Interviewer: The target is TnsA endonuclease from Gammaproteobacteria, possibly one domain of it: MPPCLLLELKPRKALKENIDQLRDGFYAAREYASSMQGWRFEVRTELSLIPALVSNANFLARYHAISLEDQFPDYPKRLFEELSARGRATPEILITACCSTFEEKAMALPYVWAMLAQRIVAFDIYSPIDNRSPIWIPS
The starting binder is a 65-residue minibinder: MKVVRLRRGDNVASFVRNERTGLYRVRVVVRGKVTEVEVSEEDAMQKVYETHMIPEFYGHEVTVS
How does it sit?

Designer: First, a caution: every structure and every effect on binding discussed here is computed, and none is measured. In the model, the binder's strands and its one helix gather around the target's Phe102. Val4, Phe15 and Tyr24 reach it from the strands, and Ala44, Met45 and Val48 from the helix. Further along the helix, Tyr49 touches the target's Glu92, Ile95, Leu109 and Asn131, His52 hydrogen-bonds to Trp113, and Met53 lies against Phe59, Trp113 and Asp130. In the loop that follows, Tyr58 covers Asn58, Phe59 and Arg62, while His60 hydrogen-bonds to Tyr63. On the last strand, Val62 meets Ala106, Met107 and Pro110. One awkward spot is the binder's Arg8, close to the target's Arg62, which is also positive.

Interviewer: Take leucine in place of Tyr49 on the helix and lysine in place of Tyr58 in the loop. How is the favourability of binding affected?

Designer: It is predicted to go down, by a large margin, so the parent sequence stays as it was. Leu49 keeps the target's Glu92, Leu109 and Asn131 but loses Ile95. Lys58 keeps only Phe59, losing Asn58 and Arg62. Putting a positive lysine near the target's Arg62 probably doesn't help, though the pair can't be separated.

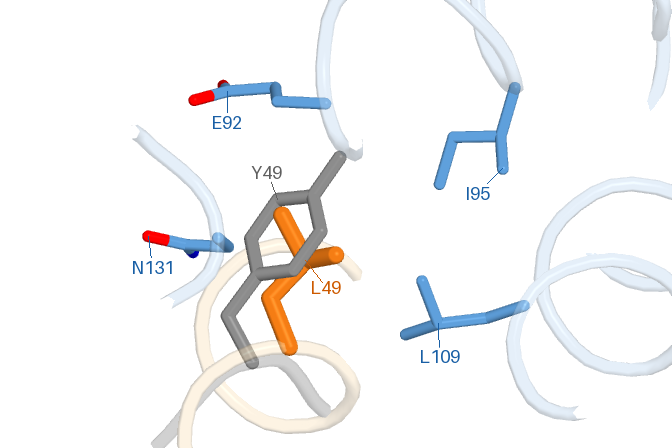
Leucine in place of Tyr49, with the old side chain in gray, the new one in orange and the target's Glu92, Ile95, Leu109 and Asn131 in blue. The close-ups each come from a single predicted structure, whose polar contacts are dashed; only those that persist from model to model count as bonds in the text.

Interviewer: Next, glycine in place of Val4 on the first strand and aspartate in place of Val48 on the helix. Where does that variant rank?

Designer: Far below the parent sequence, by prediction, and neither replacement is kept. Val4 touches the target's Phe102 and Glu103, and Val48 touches Phe102. Afterwards, the model can't place either new residue with confidence. A likely reason is that glycine has no side chain to offer and aspartate brings charge to a greasy aromatic surface.

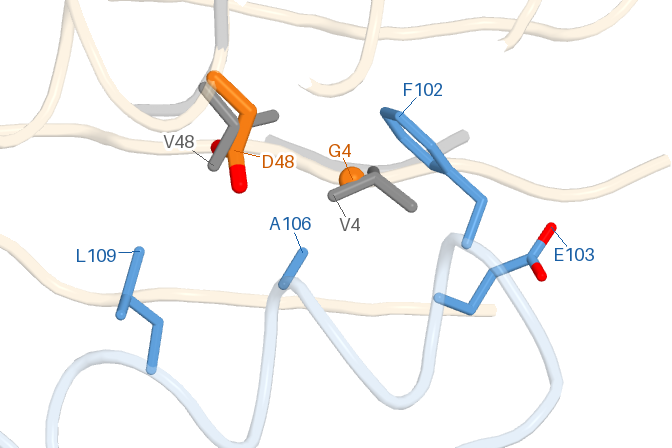
Glycine in place of Val4 and aspartate in place of Val48, near the target's Phe102, Glu103, Ala106 and Leu109.

Interviewer: Now leucine in place of Arg8 on the first strand, with arginine in place of Met53 on the helix. Briefly, what happens to binding?

Designer: No real effect is predicted, and the parent sequence stands. Leu8 removes the like charge beside the target's Arg62 but makes little contact of its own. Arg53 gives up Phe59 and Trp113 and forms a salt bridge with the target's Asp130. That attraction between opposite charges may offset the lost contacts.

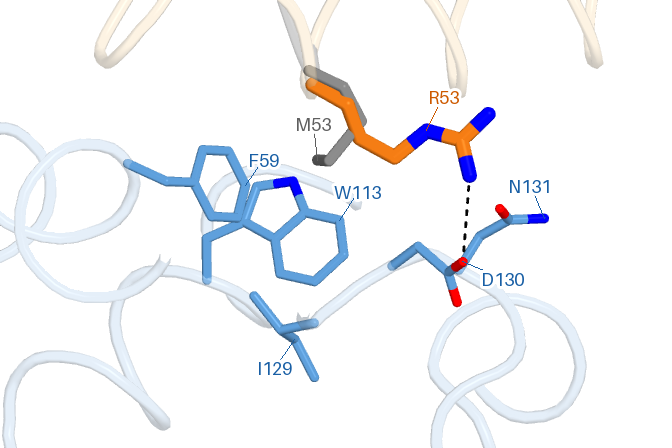
Arginine in place of Met53, near the target's Phe59, Trp113, Ile129, Asp130 and Asn131.

Interviewer: What about methionine in place of Gln46 on the helix and threonine in place of Val62 on the last strand? Does binding become more or less favourable?

Designer: Neither; it is predicted to be about unchanged, so nothing carries forward. Residue 46 sits at the edge of the interface with either side chain. Thr62 keeps the target's Ala106 and Met107 but loses Pro110. Threonine is close to valine in size, which probably explains why most of the contact survives.

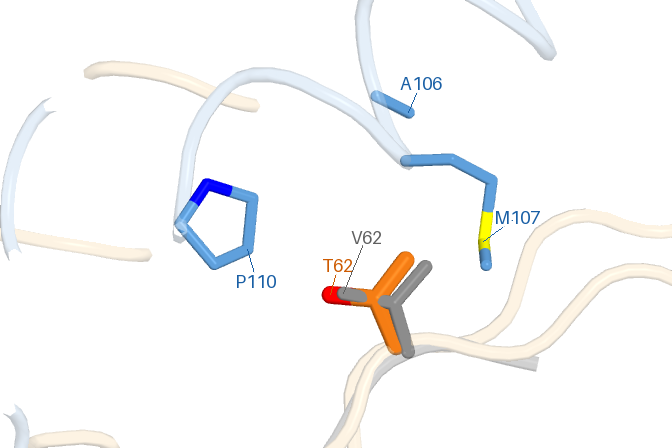
Threonine in place of Val62, near the target's Ala106, Met107 and Pro110.

Interviewer: Then aspartate in place of Tyr24 on the third strand and leucine in place of Phe57 in the loop. How does it rank?

Designer: Far below the parent sequence in the predictions, and it is dropped. Tyr24 lies against the target's Phe102, whereas Phe57 only grazes Tyr63. Neither new residue is placed with confidence. Aspartate is small and charged, a poor partner for an aromatic ring, so it is the likelier culprit, but the pair is untested apart.

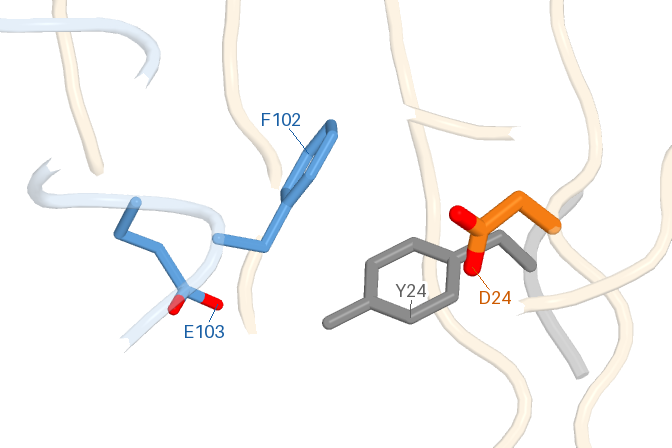
Aspartate in place of Tyr24, near the target's Phe102 and Glu103.

Interviewer: Consider glutamate in place of Phe57, with alanine in place of Val62. What does that do to binding?

Designer: It is predicted to impair it, plainly, so the parent sequence is unchanged. Glu57 gains the target's Met107, but Ala62 has no steady contact where Val62 had three. The whole binder also shifts, and His52 loses Leu109, Pro110 and its hydrogen bond to Trp113. Alanine is probably too short to hold this spot, though the shift blurs the cause.

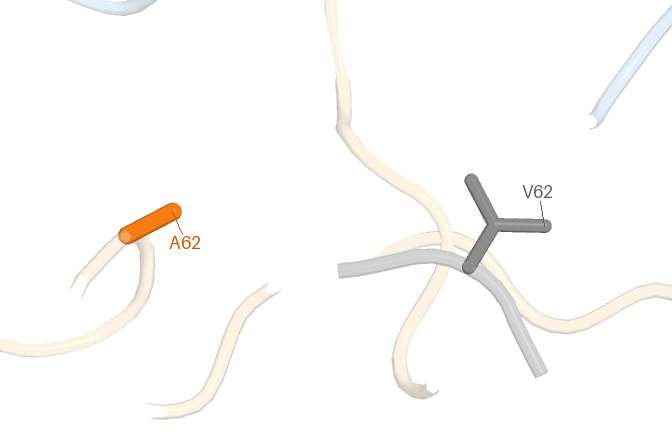
Alanine in place of Val62, with no target residue close enough to be drawn.

Interviewer: Isoleucine in place of Tyr49 and phenylalanine in place of Tyr58: is binding more favourable, or less?

Designer: Much less, by prediction, and the variant is set aside. Phe58 keeps Asn58, Phe59 and Arg62 on the target, and its backbone adds a hydrogen bond to Arg62. Ile49 keeps only Asn131 of Tyr49's four partners. The contacts therefore point towards position 49, where isoleucine lacks tyrosine's broad ring, but they don't prove it.

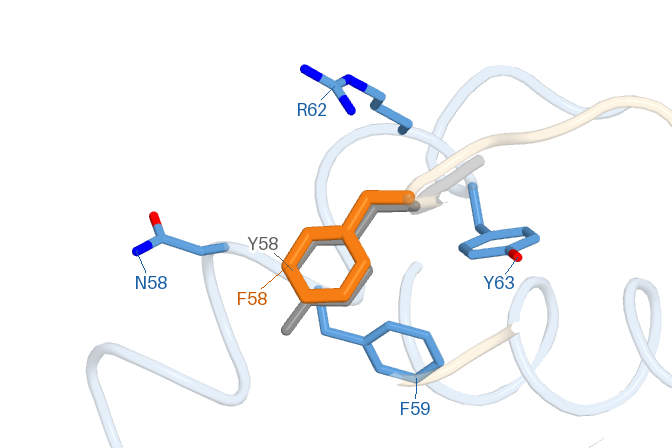
Phenylalanine in place of Tyr58, near the target's Asn58, Phe59, Arg62 and Tyr63.

Interviewer: Where would you rank leucine in place of Phe15 on the second strand combined with phenylalanine in place of His52 on the helix?

Designer: The predictions put it far below the parent sequence, which stays. Phe15 rests on the target's Phe102. His52 touches Leu109 and Pro110 and hydrogen-bonds to Trp113. Neither replacement settles into a confident position. Phenylalanine's side chain can't hydrogen-bond as histidine's does, which may be part of the cost.

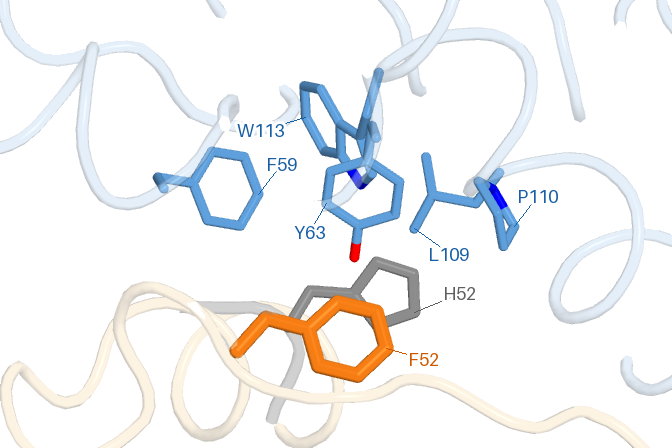
Phenylalanine in place of His52, near the target's Phe59, Tyr63, Leu109, Pro110 and Trp113.

Interviewer: And lysine in place of Arg8, with arginine in place of Glu41 on the helix?

Designer: Binding is expected to be impaired, so neither is adopted. Lys8 leaves a positive charge facing the target's Arg62, just as before. Arg41's side chain hydrogen-bonds to the backbone of the target's Ser100 but also lies near Lys105. Swapping an acid for a base beside that lysine probably adds repulsion. Elsewhere, Tyr49 loses Ile95 and Val62 loses Pro110.

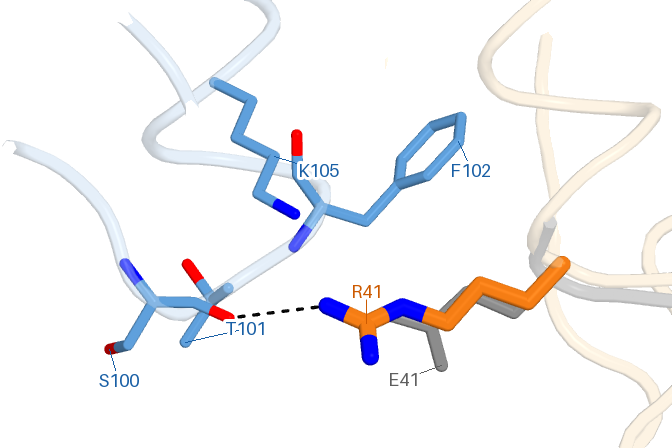
Arginine in place of Glu41, near the target's Ser100, Thr101, Phe102 and Lys105.

Interviewer: Suppose valine takes the place of Met53 and isoleucine the place of Gly59 in the loop. Which way does favourability move?

Designer: Sharply down, according to the predictions, and the parent sequence holds. Val53 keeps the target's Phe59 but loses Trp113 and Asp130, plausibly because valine is shorter than methionine. Ile59 gains nothing substantial and stays only loosely near Tyr63. The two effects can't be told apart.

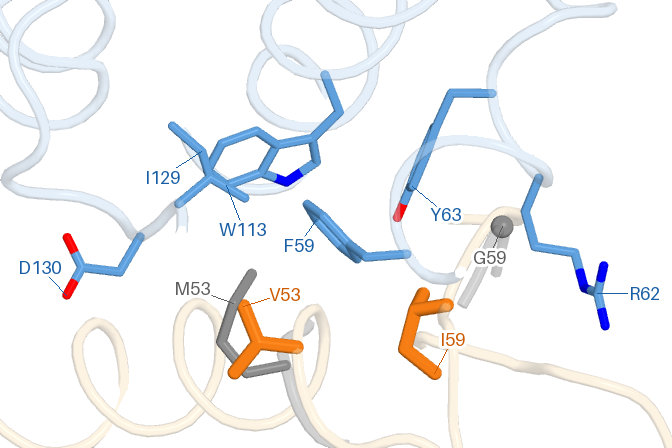
Valine in place of Met53 and isoleucine in place of Gly59, near the target's Phe59, Arg62, Tyr63, Trp113, Ile129 and Asp130.

Interviewer: Methionine in place of Tyr58 and valine in place of His60, both in the loop. How does that rank?

Designer: Above the parent sequence, by prediction, so both are carried forward. Met58 keeps the target's Phe59 and Arg62 but loses Asn58. Val60 gives up the hydrogen bond to Tyr63, and His52 now makes one there while losing its bond to Trp113. Gln46 also gains a hydrogen bond to Asn131. With contacts both won and lost, they don't clearly explain the gain.

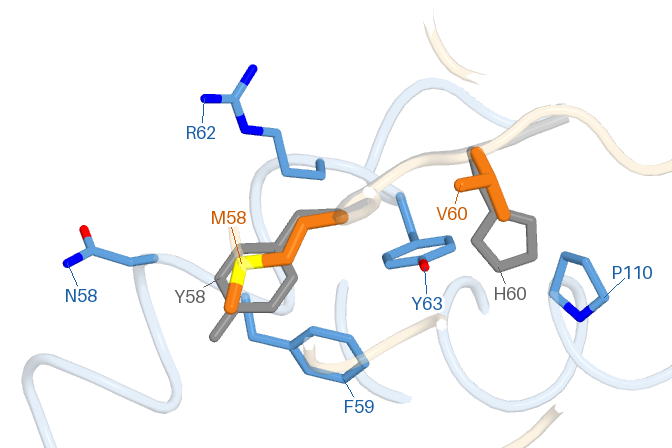
Methionine in place of Tyr58 and valine in place of His60, near the target's Asn58, Phe59, Arg62, Tyr63 and Pro110.

Interviewer: On that new parent sequence, try methionine in place of Lys2 near the start of the chain and phenylalanine in place of Tyr24. What is the effect?

Designer: Essentially none is predicted, and the parent sequence stays. Met2 still touches the target's Glu103, and Phe24 still touches Phe102. The binder's Arg17 picks up a salt bridge with Glu103, while Val48 loses Ala106. Phe24 keeps the aromatic ring, which is probably what matters against Phe102.

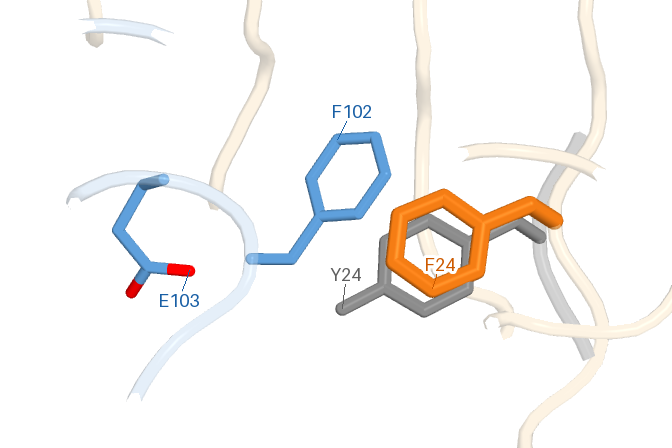
Phenylalanine in place of Tyr24, near the target's Phe102 and Glu103.

Interviewer: Isoleucine in place of Tyr49 again, this time with phenylalanine in place of Val62. Does binding gain or lose?

Designer: It loses heavily in the predictions, and the variant is rejected. Ile49 keeps the target's Leu109 and Asn131 and adds Trp113 and Asp130, but loses Glu92. Phe62 keeps Ala106 and loses Met107, and His52 no longer touches Leu109 or Pro110. Phenylalanine may be too bulky for position 62, but the contacts don't settle which replacement costs more.

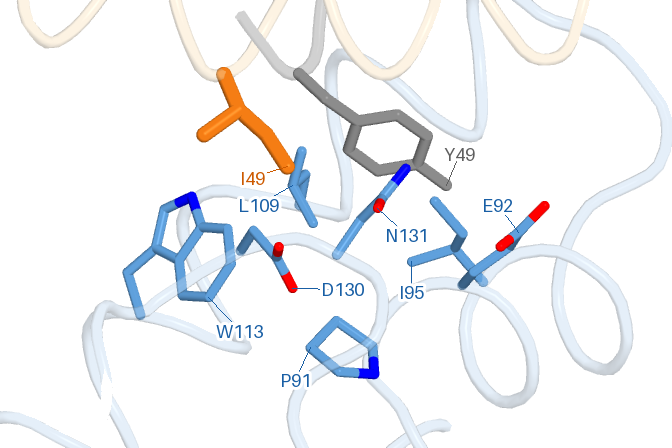
Isoleucine in place of Tyr49, near the target's Pro91, Glu92, Ile95, Leu109, Trp113, Asp130 and Asn131.

Interviewer: How about arginine in place of Lys2 and phenylalanine in place of Met53?

Designer: It is predicted to rank level with the parent sequence, so neither is adopted. Arg2 keeps the positive charge but has only a marginal contact with the target's Glu103. Phe53 holds Phe59 and Trp113 and adds Ile129 and Asp130. Gln46 loses its hydrogen bond to Asn131. A large, greasy side chain evidently suits position 53 in the model, without improving on methionine here.

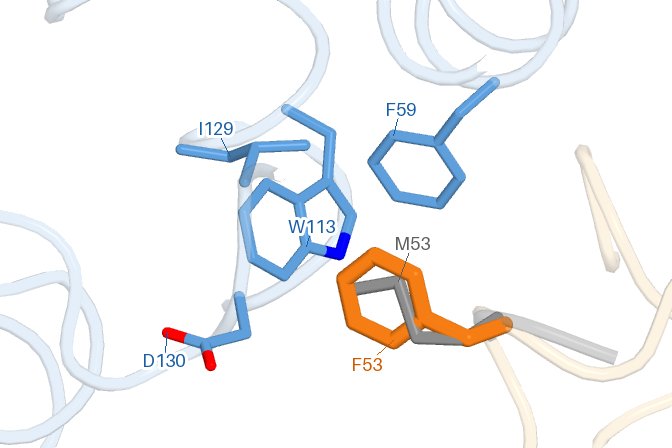
Phenylalanine in place of Met53, near the target's Phe59, Trp113, Ile129 and Asp130.

Interviewer: Tyrosine in place of Phe15 and tyrosine in place of Gly59. Briefly, the effect on binding?

Designer: It impairs it, by prediction, and the parent sequence remains. Tyr15 still rests on the target's Phe102. Tyr59 touches Arg62, Tyr63 and Ile66, and its backbone keeps the hydrogen bond to Tyr63 that Gly59 makes. Yet Met58 loses Arg62 and His52 loses its packing against Tyr63. The bulk at position 59 may crowd its neighbours.

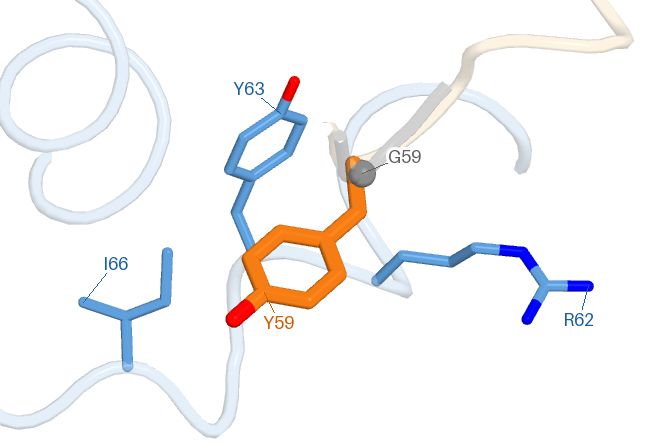
Tyrosine in place of Gly59, near the target's Arg62, Tyr63 and Ile66.

Interviewer: Now glutamate in place of Lys33 on the fourth strand, with tyrosine in place of Met58. How is favourability affected?

Designer: It is predicted to go up, and both replacements are carried forward. Residue 33 has no steady target contact before or after. Tyr58, the residue the starting design has there, regains the target's Asn58, keeps Phe59 and loses Arg62. His52 regains its hydrogen bond to Trp113, and Val62 regains Pro110. Tyrosine's ring may suit this patch, but the gain can't be assigned to either replacement alone.

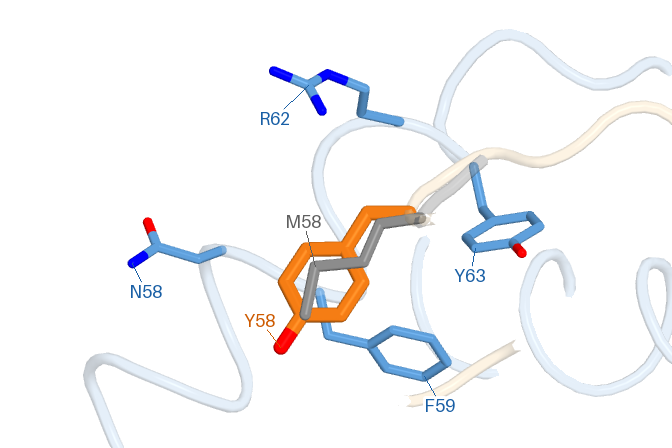
Tyrosine in place of Met58, near the target's Asn58, Phe59, Arg62 and Tyr63.

Interviewer: With those in place, arginine replaces Lys2 and glutamine replaces Tyr49. Where does the variant rank?

Designer: Far below the parent sequence, by prediction, so it is not kept. Gln49 touches the target's Leu109 and hydrogen-bonds to Asn131 but loses Glu92. Arg2 again has only a marginal contact with Glu103. Since arginine at position 2 also appears in a variant that holds level, suspicion falls on losing the aromatic ring at 49.

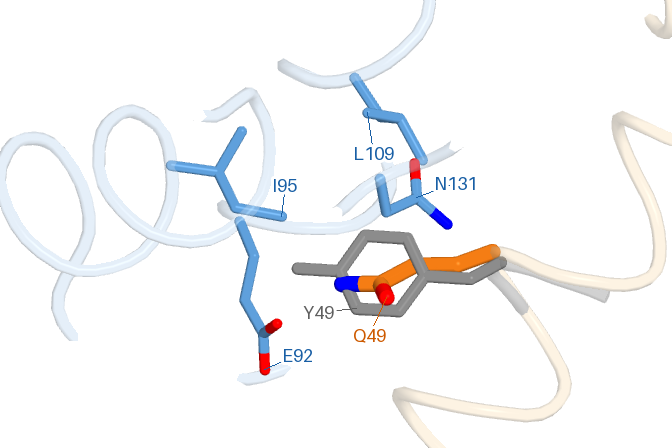
Glutamine in place of Tyr49, near the target's Glu92, Ile95, Leu109 and Asn131.

Interviewer: So which sequence is best overall?

Designer: The parent sequence from before that last variant. It differs from the starting design only by Glu33 and Val60, since Tyr58 is back, and it is predicted to bind far better than the start: MKVVRLRRGDNVASFVRNERTGLYRVRVVVRGEVTEVEVSEEDAMQKVYETHMIPEFYGVEVTVS

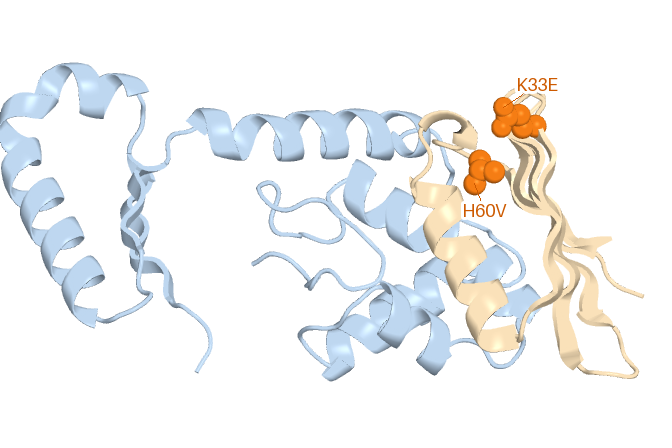
The whole final complex, with the target in pale blue, the binder in pale orange, and the side chains that differ from the start, Glu33 and Val60, as orange spheres.

Interviewer: What, then, does this target want from a binder?

Designer: The predictions favor a greasy, partly aromatic surface around the target's Phe102. Position 24 wants an aromatic: phenylalanine holds level there, while aspartate appears in a much weaker variant. Valines at 4 and 48 suit the same patch, and losing both together is costly. Tyrosine at 49 looks most important, because leucine, isoleucine and glutamine all come with large predicted losses, though always beside a second replacement.

Position 53 wants reach: methionine, phenylalanine and arginine all serve, whereas valine appears in a far weaker pair. Position 62 favors a mid-sized side chain, valine or threonine, with alanine and phenylalanine both in losing pairs. His52 is worth keeping for its contacts with Leu109, Pro110 and Trp113. At 58, tyrosine is in the best design, although methionine also features in a gain. Val60 arrives with an improvement whose cause stays unclear, as does that of Glu33.

What to avoid is acid against Phe102, extra positive charge near the target's Lys105, and, more tentatively, bulk in place of Gly59.